The target is UBC9, the eukaryotic enzyme that conjugates SUMO to other proteins.

Target sequence: MSGIALSRLAQERKAWRKDHPFGFVAVPTKNPDGTMNLMNWECAIPGKKGTPWEGGLFKLRMLFKDDYPSSPPKCKFEPPLFHPNVYPSGTVCLSILEEDKDWRPAITIKQILLGIQELLNEPNIQDPAQAEAYTIYCRGQSQASASCPALCSVSLGACVDGRR

The site has a basic side, where UBC9 presents R13, K14, R17 and K18 along a helix, and a more hydrophobic side, formed by loop residue F22 and strand residues V25, V27 and L57. The binder is an 82-residue minibinder that engages this surface through helices 4 and 5 and the loop between them.

Starting binder: GRLRELLEVARQPVDDEELIRRAFEEVERLSDEELRKIGMYAYLIAYHYVESLDAEEEEKRAIGKYGREVIRELIKKLERIL

Predicted structure:
């Protein structure tokens, strides 16, 4: 375990607890022995008001590597979200999450989550990650938008139960 | 039923920490159908309560403010469905 990664992630947890956007959730998971796992965070992103996603809370996992913050976390919707920039696996395709593109060590968990929320509403059609969602979106209709509320309702219920 | 009791608890004139605790206790008693009706707010109440349990003093104040804001939005939601 990298001391630099753990120190940075502890700082980000402290900052997040004192100041985070309303409706967002970010919390480290626990190891089997009950200790905190700062390398694996359970997060949730609220759907933006005035969009088809409104009222939803979209769960995703952030997985950090030992060389964080030199490398970005892998961000993965669980369950996978039907979206042009989300791989079928659930992995988010976003340039600030690419070490060789726009990732910078100063980018915070808050900035990542806000960026992913923005991506939900404004897909990047020039960098598609899922062919089916991309094709539907380009025809001027979003199937992901139409089906999102049902998925969000089920996910929210399961999440509450799992945290107790 | 229990959603009306949650509304009554949410309106209580108590401090932030006590309010989120009481709201969490009521959320724990809800059925799956009732949880679906209040959706994200059940999760947010649980999140802020659990986070408060091991928070430092200055963190508790911030968490408390977020919890109260969640409960204000919950009240609006409950008033519409009840």
């Amino acid at each position: 375990m990298s001391g630099i990664a753990l120190s940075r992630l502890a700082q980000e947890r402290k900052a997040w607890r004192k100041d985070h956007p309303f409706g967002f959730v970010a919390v480290p998971t626990k190891n089997p022995d009950g200790t905190m796992n700062l390398m694996n965070w359970e997060c949730a992103i609220p759907g933006k008001k005035g969009t088809p996603w409104e009222g939803g809370l979209f769960k995703l996992r952030m997985l950090f590597k030992d060389d964080y913050p030199s490398s970005p976390p892998k961000c993965k919707f669980e369950p996978p979200l039907f979206h042009p920039n989300v791989y079928p696996s659930g992995t988010v395709c976003l340039s600030i999450l690419e070490e060789d593109k726009d990732w910078r060590p100063a980018i915070t968990i808050k900035q990542i989550l806000l960026g992913i929320q923005e991506l939900l509403n404004e897909p990047n059609i020039q960098d598609p990650a899922q062919a089916e969602a991309y094709t539907i979106y380009c025809r001027g209709q979003s199937q992901a938008s139409a089906s999102c509320p049902a998925l969000c309702s089920v996910s929210l219920g399961a999440c509450v139960d799992g945290r107790r | 039923g229990r959603l009306r009791e949650l509304l009554e608890v949410a309106r209580q004139p108590v401090d932030d920490e006590e309010l989120i605790r009481r709201a969490f206790e009521e959320v724990e008693r809800l059925s799956d159908e009732e949880l679906r009706k209040i959706g994200m707010y059940a999760y947010l109440i649980a999140y802020h309560y659990v986070e408060s349990l091991d928070a430092e003093e200055e963190e508790k104040r911030a968490i408390g403010k977020y919890g109260r804001e969640v409960i204000r939005e919950l009240i609006k939601k409950l008033e519409r469905i009840l």

All structures and binding effects here come from computational prediction; none is measured. Each candidate is built from, and compared with, the best design so far, the incumbent. Every swap is in the binder.

## E28A

Binder E28 sits on helix 2 and makes no lasting contact with UBC9. With alanine there, the candidate scores below the starting design. A28 is equally unengaged, but binder Y43 loses its packing against target C159, and binder Y47 against target A26. Direct contacts do not explain this distant effect.

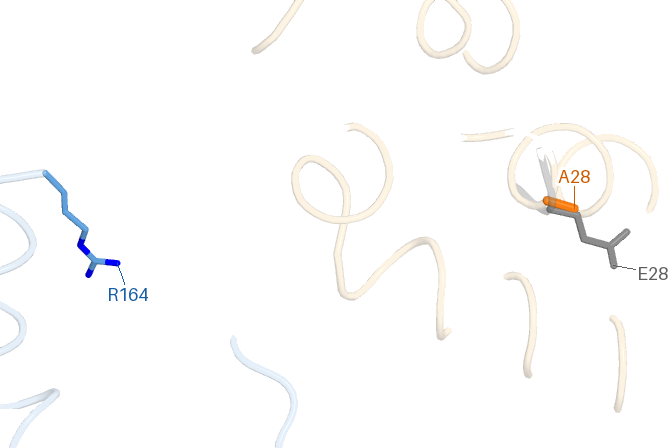
The E28A swap is shown with target R164, with the old side chain gray, the new one orange and the target blue. These views use one predicted model apiece and draw its polar contacts as dashes; some don't hold up in repeat predictions, and the text doesn't count them.

## Y47V, H48E, E58Q and E59Y

On helix 4, binder Y47 hydrogen-bonds to target W16 and the A26 backbone while lying across V25 to V27, and binder H48 grazes target H20. On helix 5, binder E58 and E59 form salt bridges with target K18 and R17, respectively. By the model, this candidate is far less likely to bind. It cannot be placed reliably, plausibly because it sheds both a well-connected ring and complementary charges, though no swap is isolated.

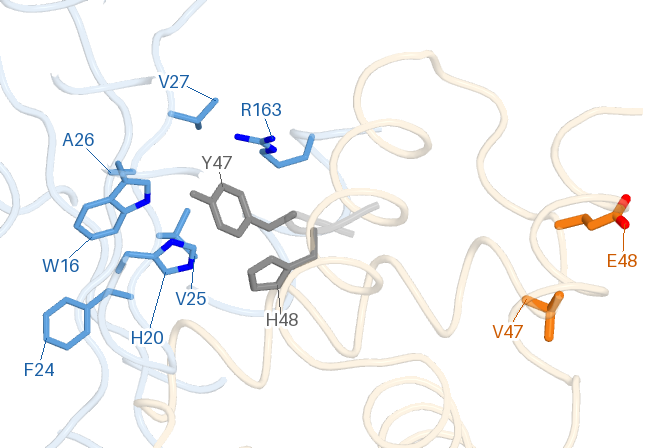
Y47V and H48E are overlaid on the incumbent's pose beside target W16, H20 and V25 to V27.

## Y66S

Binder Y66, on helix 5, rests against target H20 and hydrogen-bonds to its backbone. Serine is greatly inferior by the score. It only brushes H20, and other contacts go too, including the bridge from binder E51 to target R13. A hydroxyl apparently needs the ring's reach and surface to be useful here.

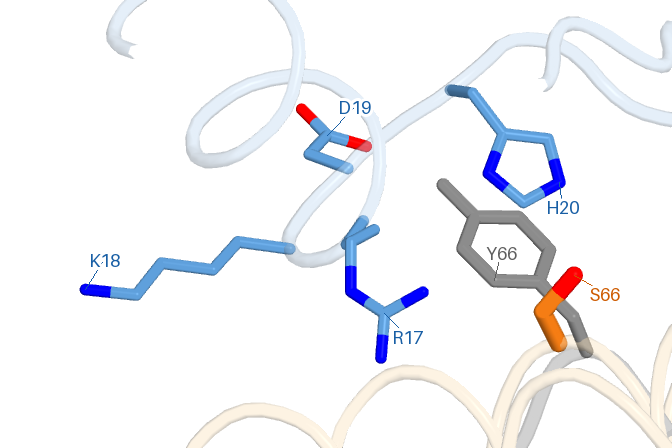
Y66S appears with target R17, K18, D19 and H20.

## V70Y

One turn along helix 5, binder V70 packs against target F22. The tyrosine candidate scores far below the incumbent. No dependable pose emerges, so crowding of the larger ring against F22 is only an inference.

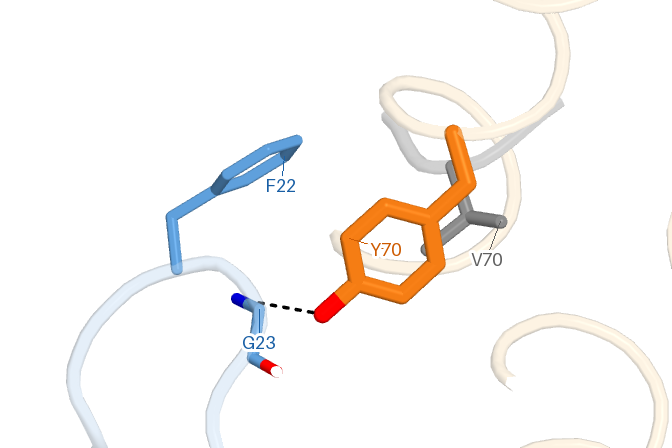
V70Y is drawn with target F22 and G23.

## V50D

Binder V50, on helix 4, just reaches target R163. Aspartate makes the design much less likely to bind, by the model, and leaves its placement uncertain. Any attraction to the arginine may be outweighed by partly burying a charge near the binder's own acidic E51 and D54.

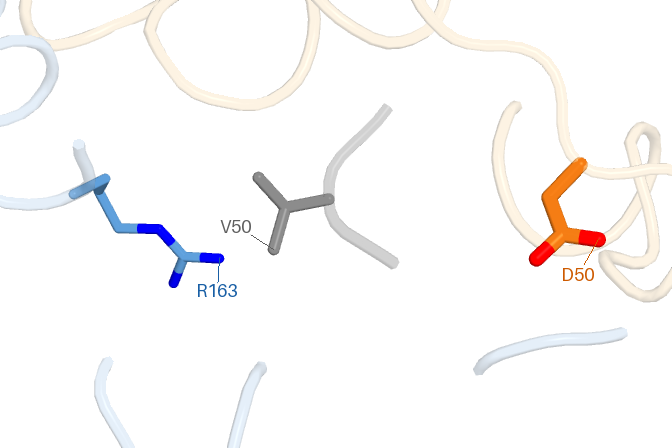
V50D is superimposed on the incumbent's pose with target R163.

## V50S

The same valine at the edge of target R163 now becomes serine. This candidate scores above the starting design and becomes the incumbent. S50 has no persistent target contact, and binder Y47 stops packing against target A26, so the contacts do not explain the gain. A small, neutral polar group may simply sit more comfortably here than valine or aspartate.

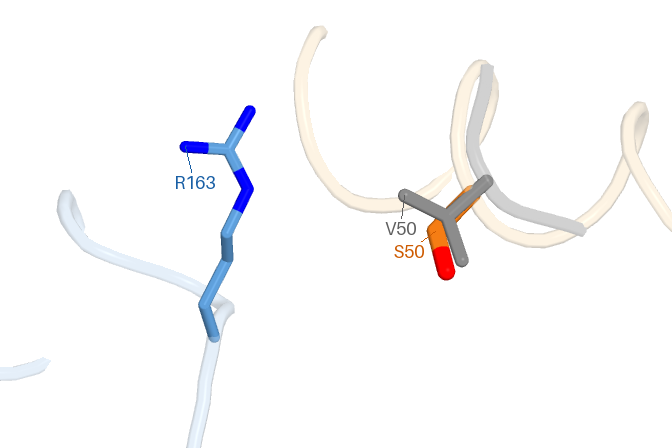
V50S is shown with target R163.

## G39V, M40V, Y43W and E58W

Binder G39 lies in a loop without a target partner. On helix 4, binder M40 touches target G55 and L57, and binder Y43 covers target V25, L57, C159 and V160; binder E58 leans on target K18. The combination is far inferior by the score. With no trustworthy pose, the cause is unresolved: the swaps could spoil the hydrophobic fit or strain a turn that needs glycine.

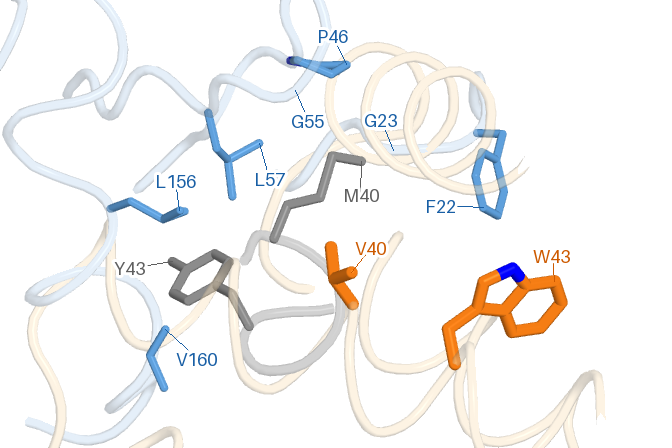
Y43W and M40V are laid onto the incumbent's pose, with target residues including G55, L57 and V160.

## E56D, G64L, E69R and R80E

Binder E56, in the connecting loop, bridges to target K14. On helix 5, binder E69 lies against target F22, while G64 and R80 make no steady contact. By the model, this candidate is more likely to bind, and all four swaps carry forward alongside V50S.

D56 keeps the K14 bridge and R69 still meets F22. Binder I63 now packs against target R17 and binder Y66 against target F22, although binder E51 loses target R13. Leucine may steady the helix better than glycine, and arginine suits an aromatic neighbor, but the credit belongs to the set.

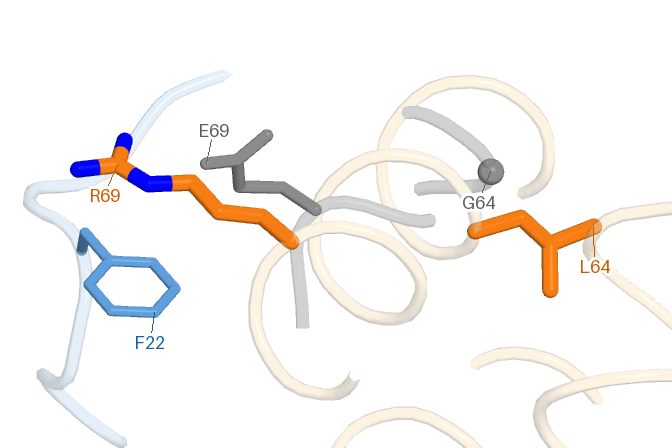
E69R and G64L appear with target F22.

## Y47W, D56W, R69F and V70L

Binder Y47 engages target W16 and the V25 to V27 strand, binder D56 pairs with target K14, and binder R69 and V70 share target F22. The result scores far below the new incumbent. The model finds no convincing arrangement; added bulk at fitted positions and a missing loop charge could both contribute.

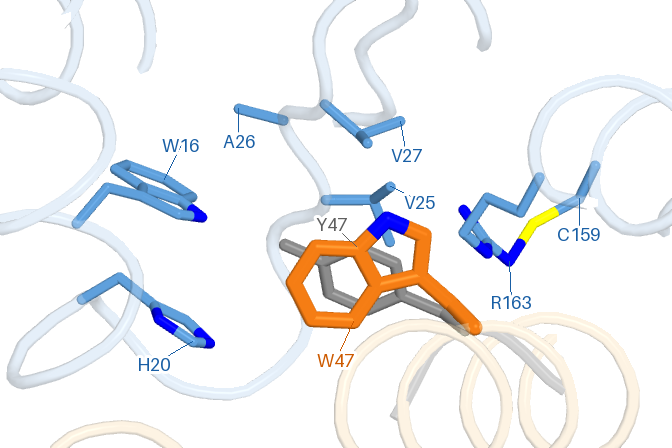
Y47W is overlaid on the incumbent's pose with target W16, V25, A26 and V27.

## E58K

Binder E58 packs against target K18 and forms a salt bridge with it. Reversing the charge is inferior by the score. K58 holds no steady contact, presumably because the lysines repel. Target R17 also loses its packing with binder I63, and its bridge to binder D54 gives way to a backbone hydrogen bond.

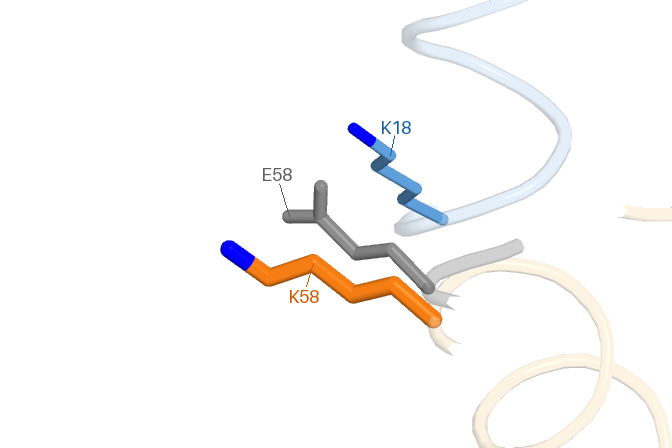
E58K is drawn with target K18.

## A62E

Binder A62, on helix 5, also sits against target K18. Glutamate leaves the design less likely to bind, by the model. E62 packs there without forming a salt bridge, and binder E59 loses its packing against target R17. The position seems to suit a small side chain better than another acid.

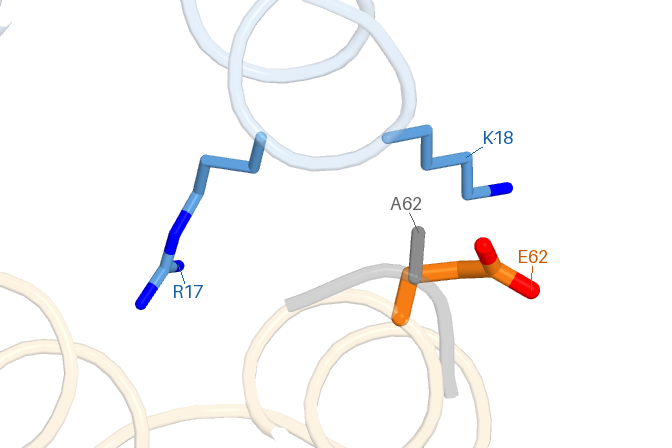
A62E appears with target R17 and K18.

## A55D

In the connecting loop, binder A55 makes glancing contact with target R17. This candidate scores far below the incumbent. D55 finds no stable partner, binder D56 loses target K14, and binder Y66 leaves target F22. An acid wedged between binder D54 and D56 may distort the loop through repulsion.

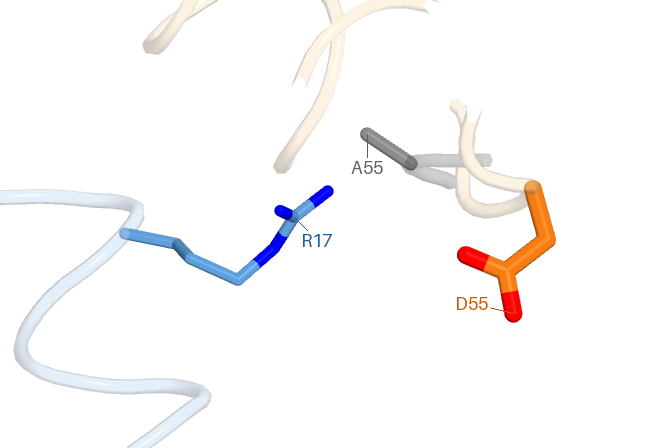
A55D is shown with target R17.

## D56Y

Next door, binder D56 supplies a salt bridge to target K14. By the score, tyrosine is far inferior. Y56 makes no lasting contact and the binder shifts: its D54 loses the bridges to target R13 and R17, and its E51 loses the backbone hydrogen bond with R17. An acid at 56, whether aspartate or glutamate, probably helps hold the loop in register.

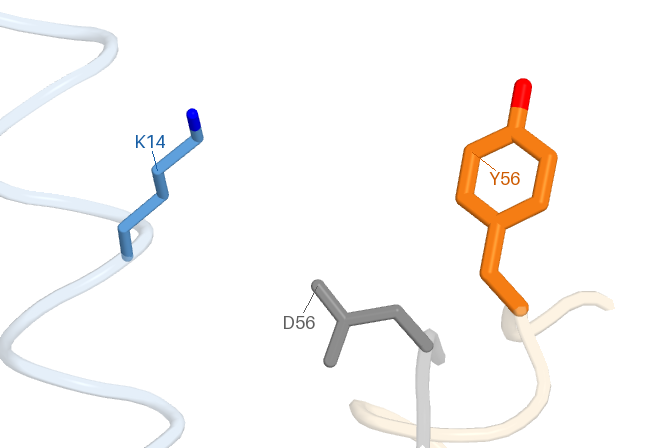
D56Y is drawn with target K14.

## H48Y, S50V, E59I and K60R

Binder H48 skims target H20, while binder S50 and K60 have no regular partners. Binder E59 bridges to target K14 and R17 and packs against R17 and K18. The candidate scores below the incumbent. Y48 gains packing and a hydrogen bond with H20, but I59 retains only packing, and binder D54 and D56 lose their salt bridges too. The eroded charge network plausibly outweighs the new contact, and undoing V50S may add to the cost.

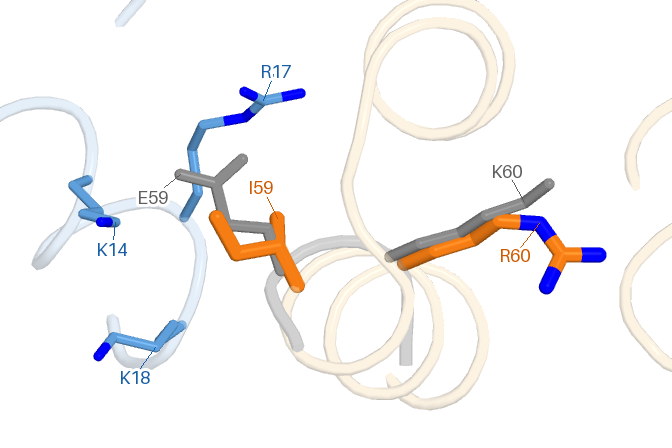
E59I and K60R appear with target K14, R17 and K18.

## R69V

Binder R69 lies against target F22. With valine, the model rates binding much less likely. V69 still touches F22, but binder Y66 no longer does, and binder D54 trades its bridge to target R17 for a backbone hydrogen bond. Since glutamate also serves at 69, length and helix compatibility may matter more than charge.

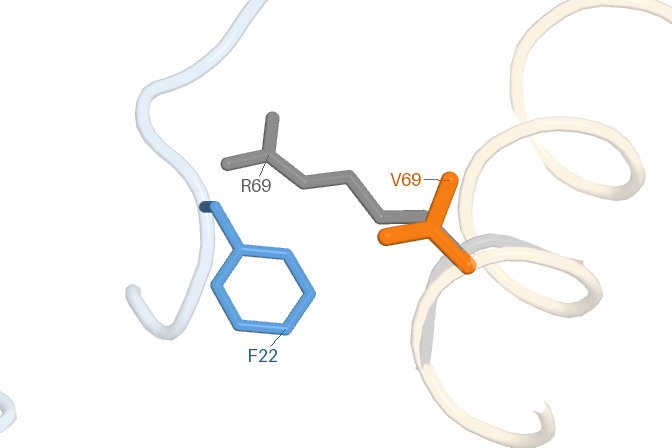
R69V is shown with target F22.

## A42G, S50V, E59I and V70A

Binder A42 and S50, on helix 4, have no sustained target contact; binder E59 bridges to target K14 and R17, and binder V70 meets target F22. Together these swaps score far below the incumbent, with no reliable pose. Glycine could loosen the helix while charge pairing and packing are reduced, but the contributions cannot be separated.

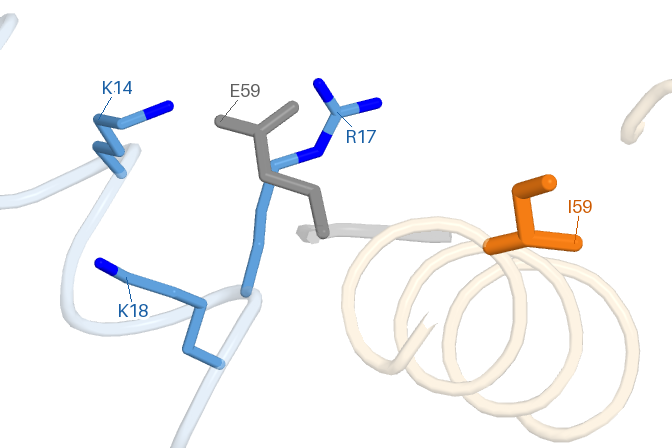
E59I is superimposed on the incumbent's pose with target K14, R17 and K18.

## A23V, A46I, S50V and E59I

The same swaps at binder S50 and the salt-bridging E59 now accompany changes to binder A23, unengaged on helix 2, and A46, which grazes target R163 from helix 4. This candidate is greatly inferior by the score. Its placement is unresolved; larger side chains at the alanines might disturb the binder's own packing, compounding the loss of the acid.

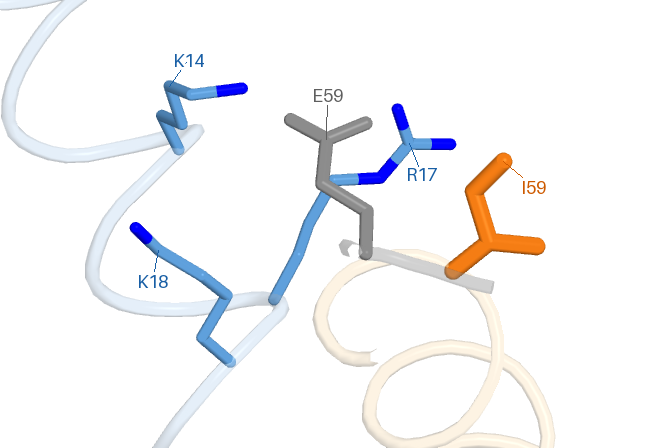
E59I is laid onto the incumbent's pose beside target K14, R17 and K18.

## E51N

Binder E51, on helix 4, holds target R17 through a salt bridge and a backbone hydrogen bond. The asparagine candidate is less likely to bind, by the model. N51 keeps the hydrogen bond but loses the bridge, and binder I63 slips off R17, suggesting that the charge itself matters.

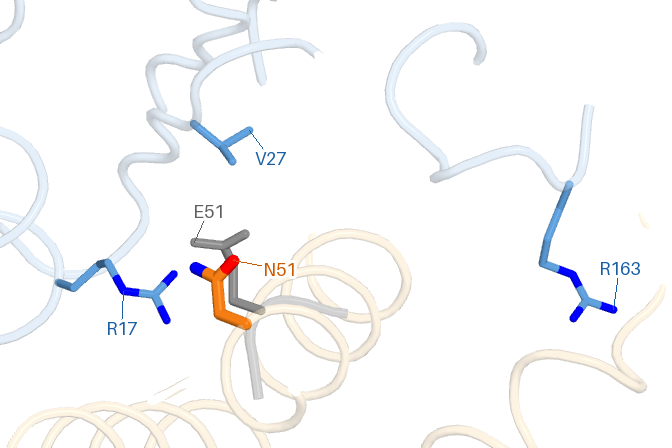
E51N appears with target R17, V27 and R163.

## The final design

The best design carries V50S, E56D, G64L, E69R and R80E. It scores far above the start, and its interface is predicted with confidence.

Final binder: GRLRELLEVARQPVDDEELIRRAFEEVERLSDEELRKIGMYAYLIAYHYSESLDADEEEKRAILKYGRRVIRELIKKLEEIL

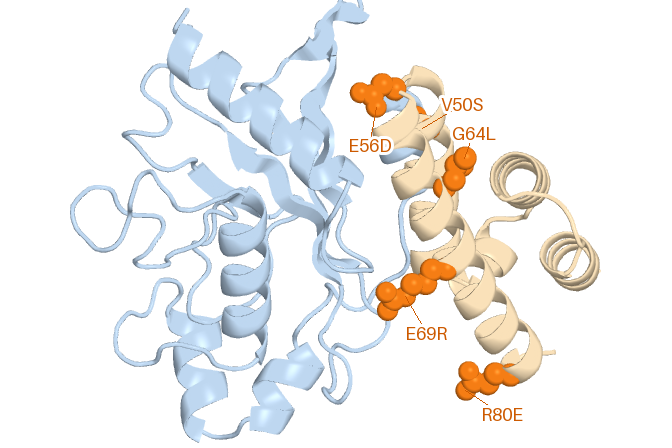
The whole final complex shows UBC9 in pale blue and the binder in pale orange, with side chains that differ from the start as orange spheres.

## What UBC9 asks of a binder

The predictions favor acids at binder positions 51, 54, 56, 58 and 59, facing target R13, K14, R17 and K18; single swaps support this at 51, 56 and 58. Placement matters, since extra acids at binder 50, 55 or 62 all score lower. Serine is preferred at 50, and alanine at 55 and 62.

On the hydrophobic side, the favored design lays binder M40, Y43, L44 and Y47 over target G23 and the strands, with Y47 adding hydrogen bonds, although none of these is varied alone. Around target H20 and F22, the model prefers tyrosine at binder 66, a long side chain at 69 and compact valine at 70. It disfavors trimming 66 to serine or 69 to valine, putting a bulky ring at 70, and giving up the acids that already have partners.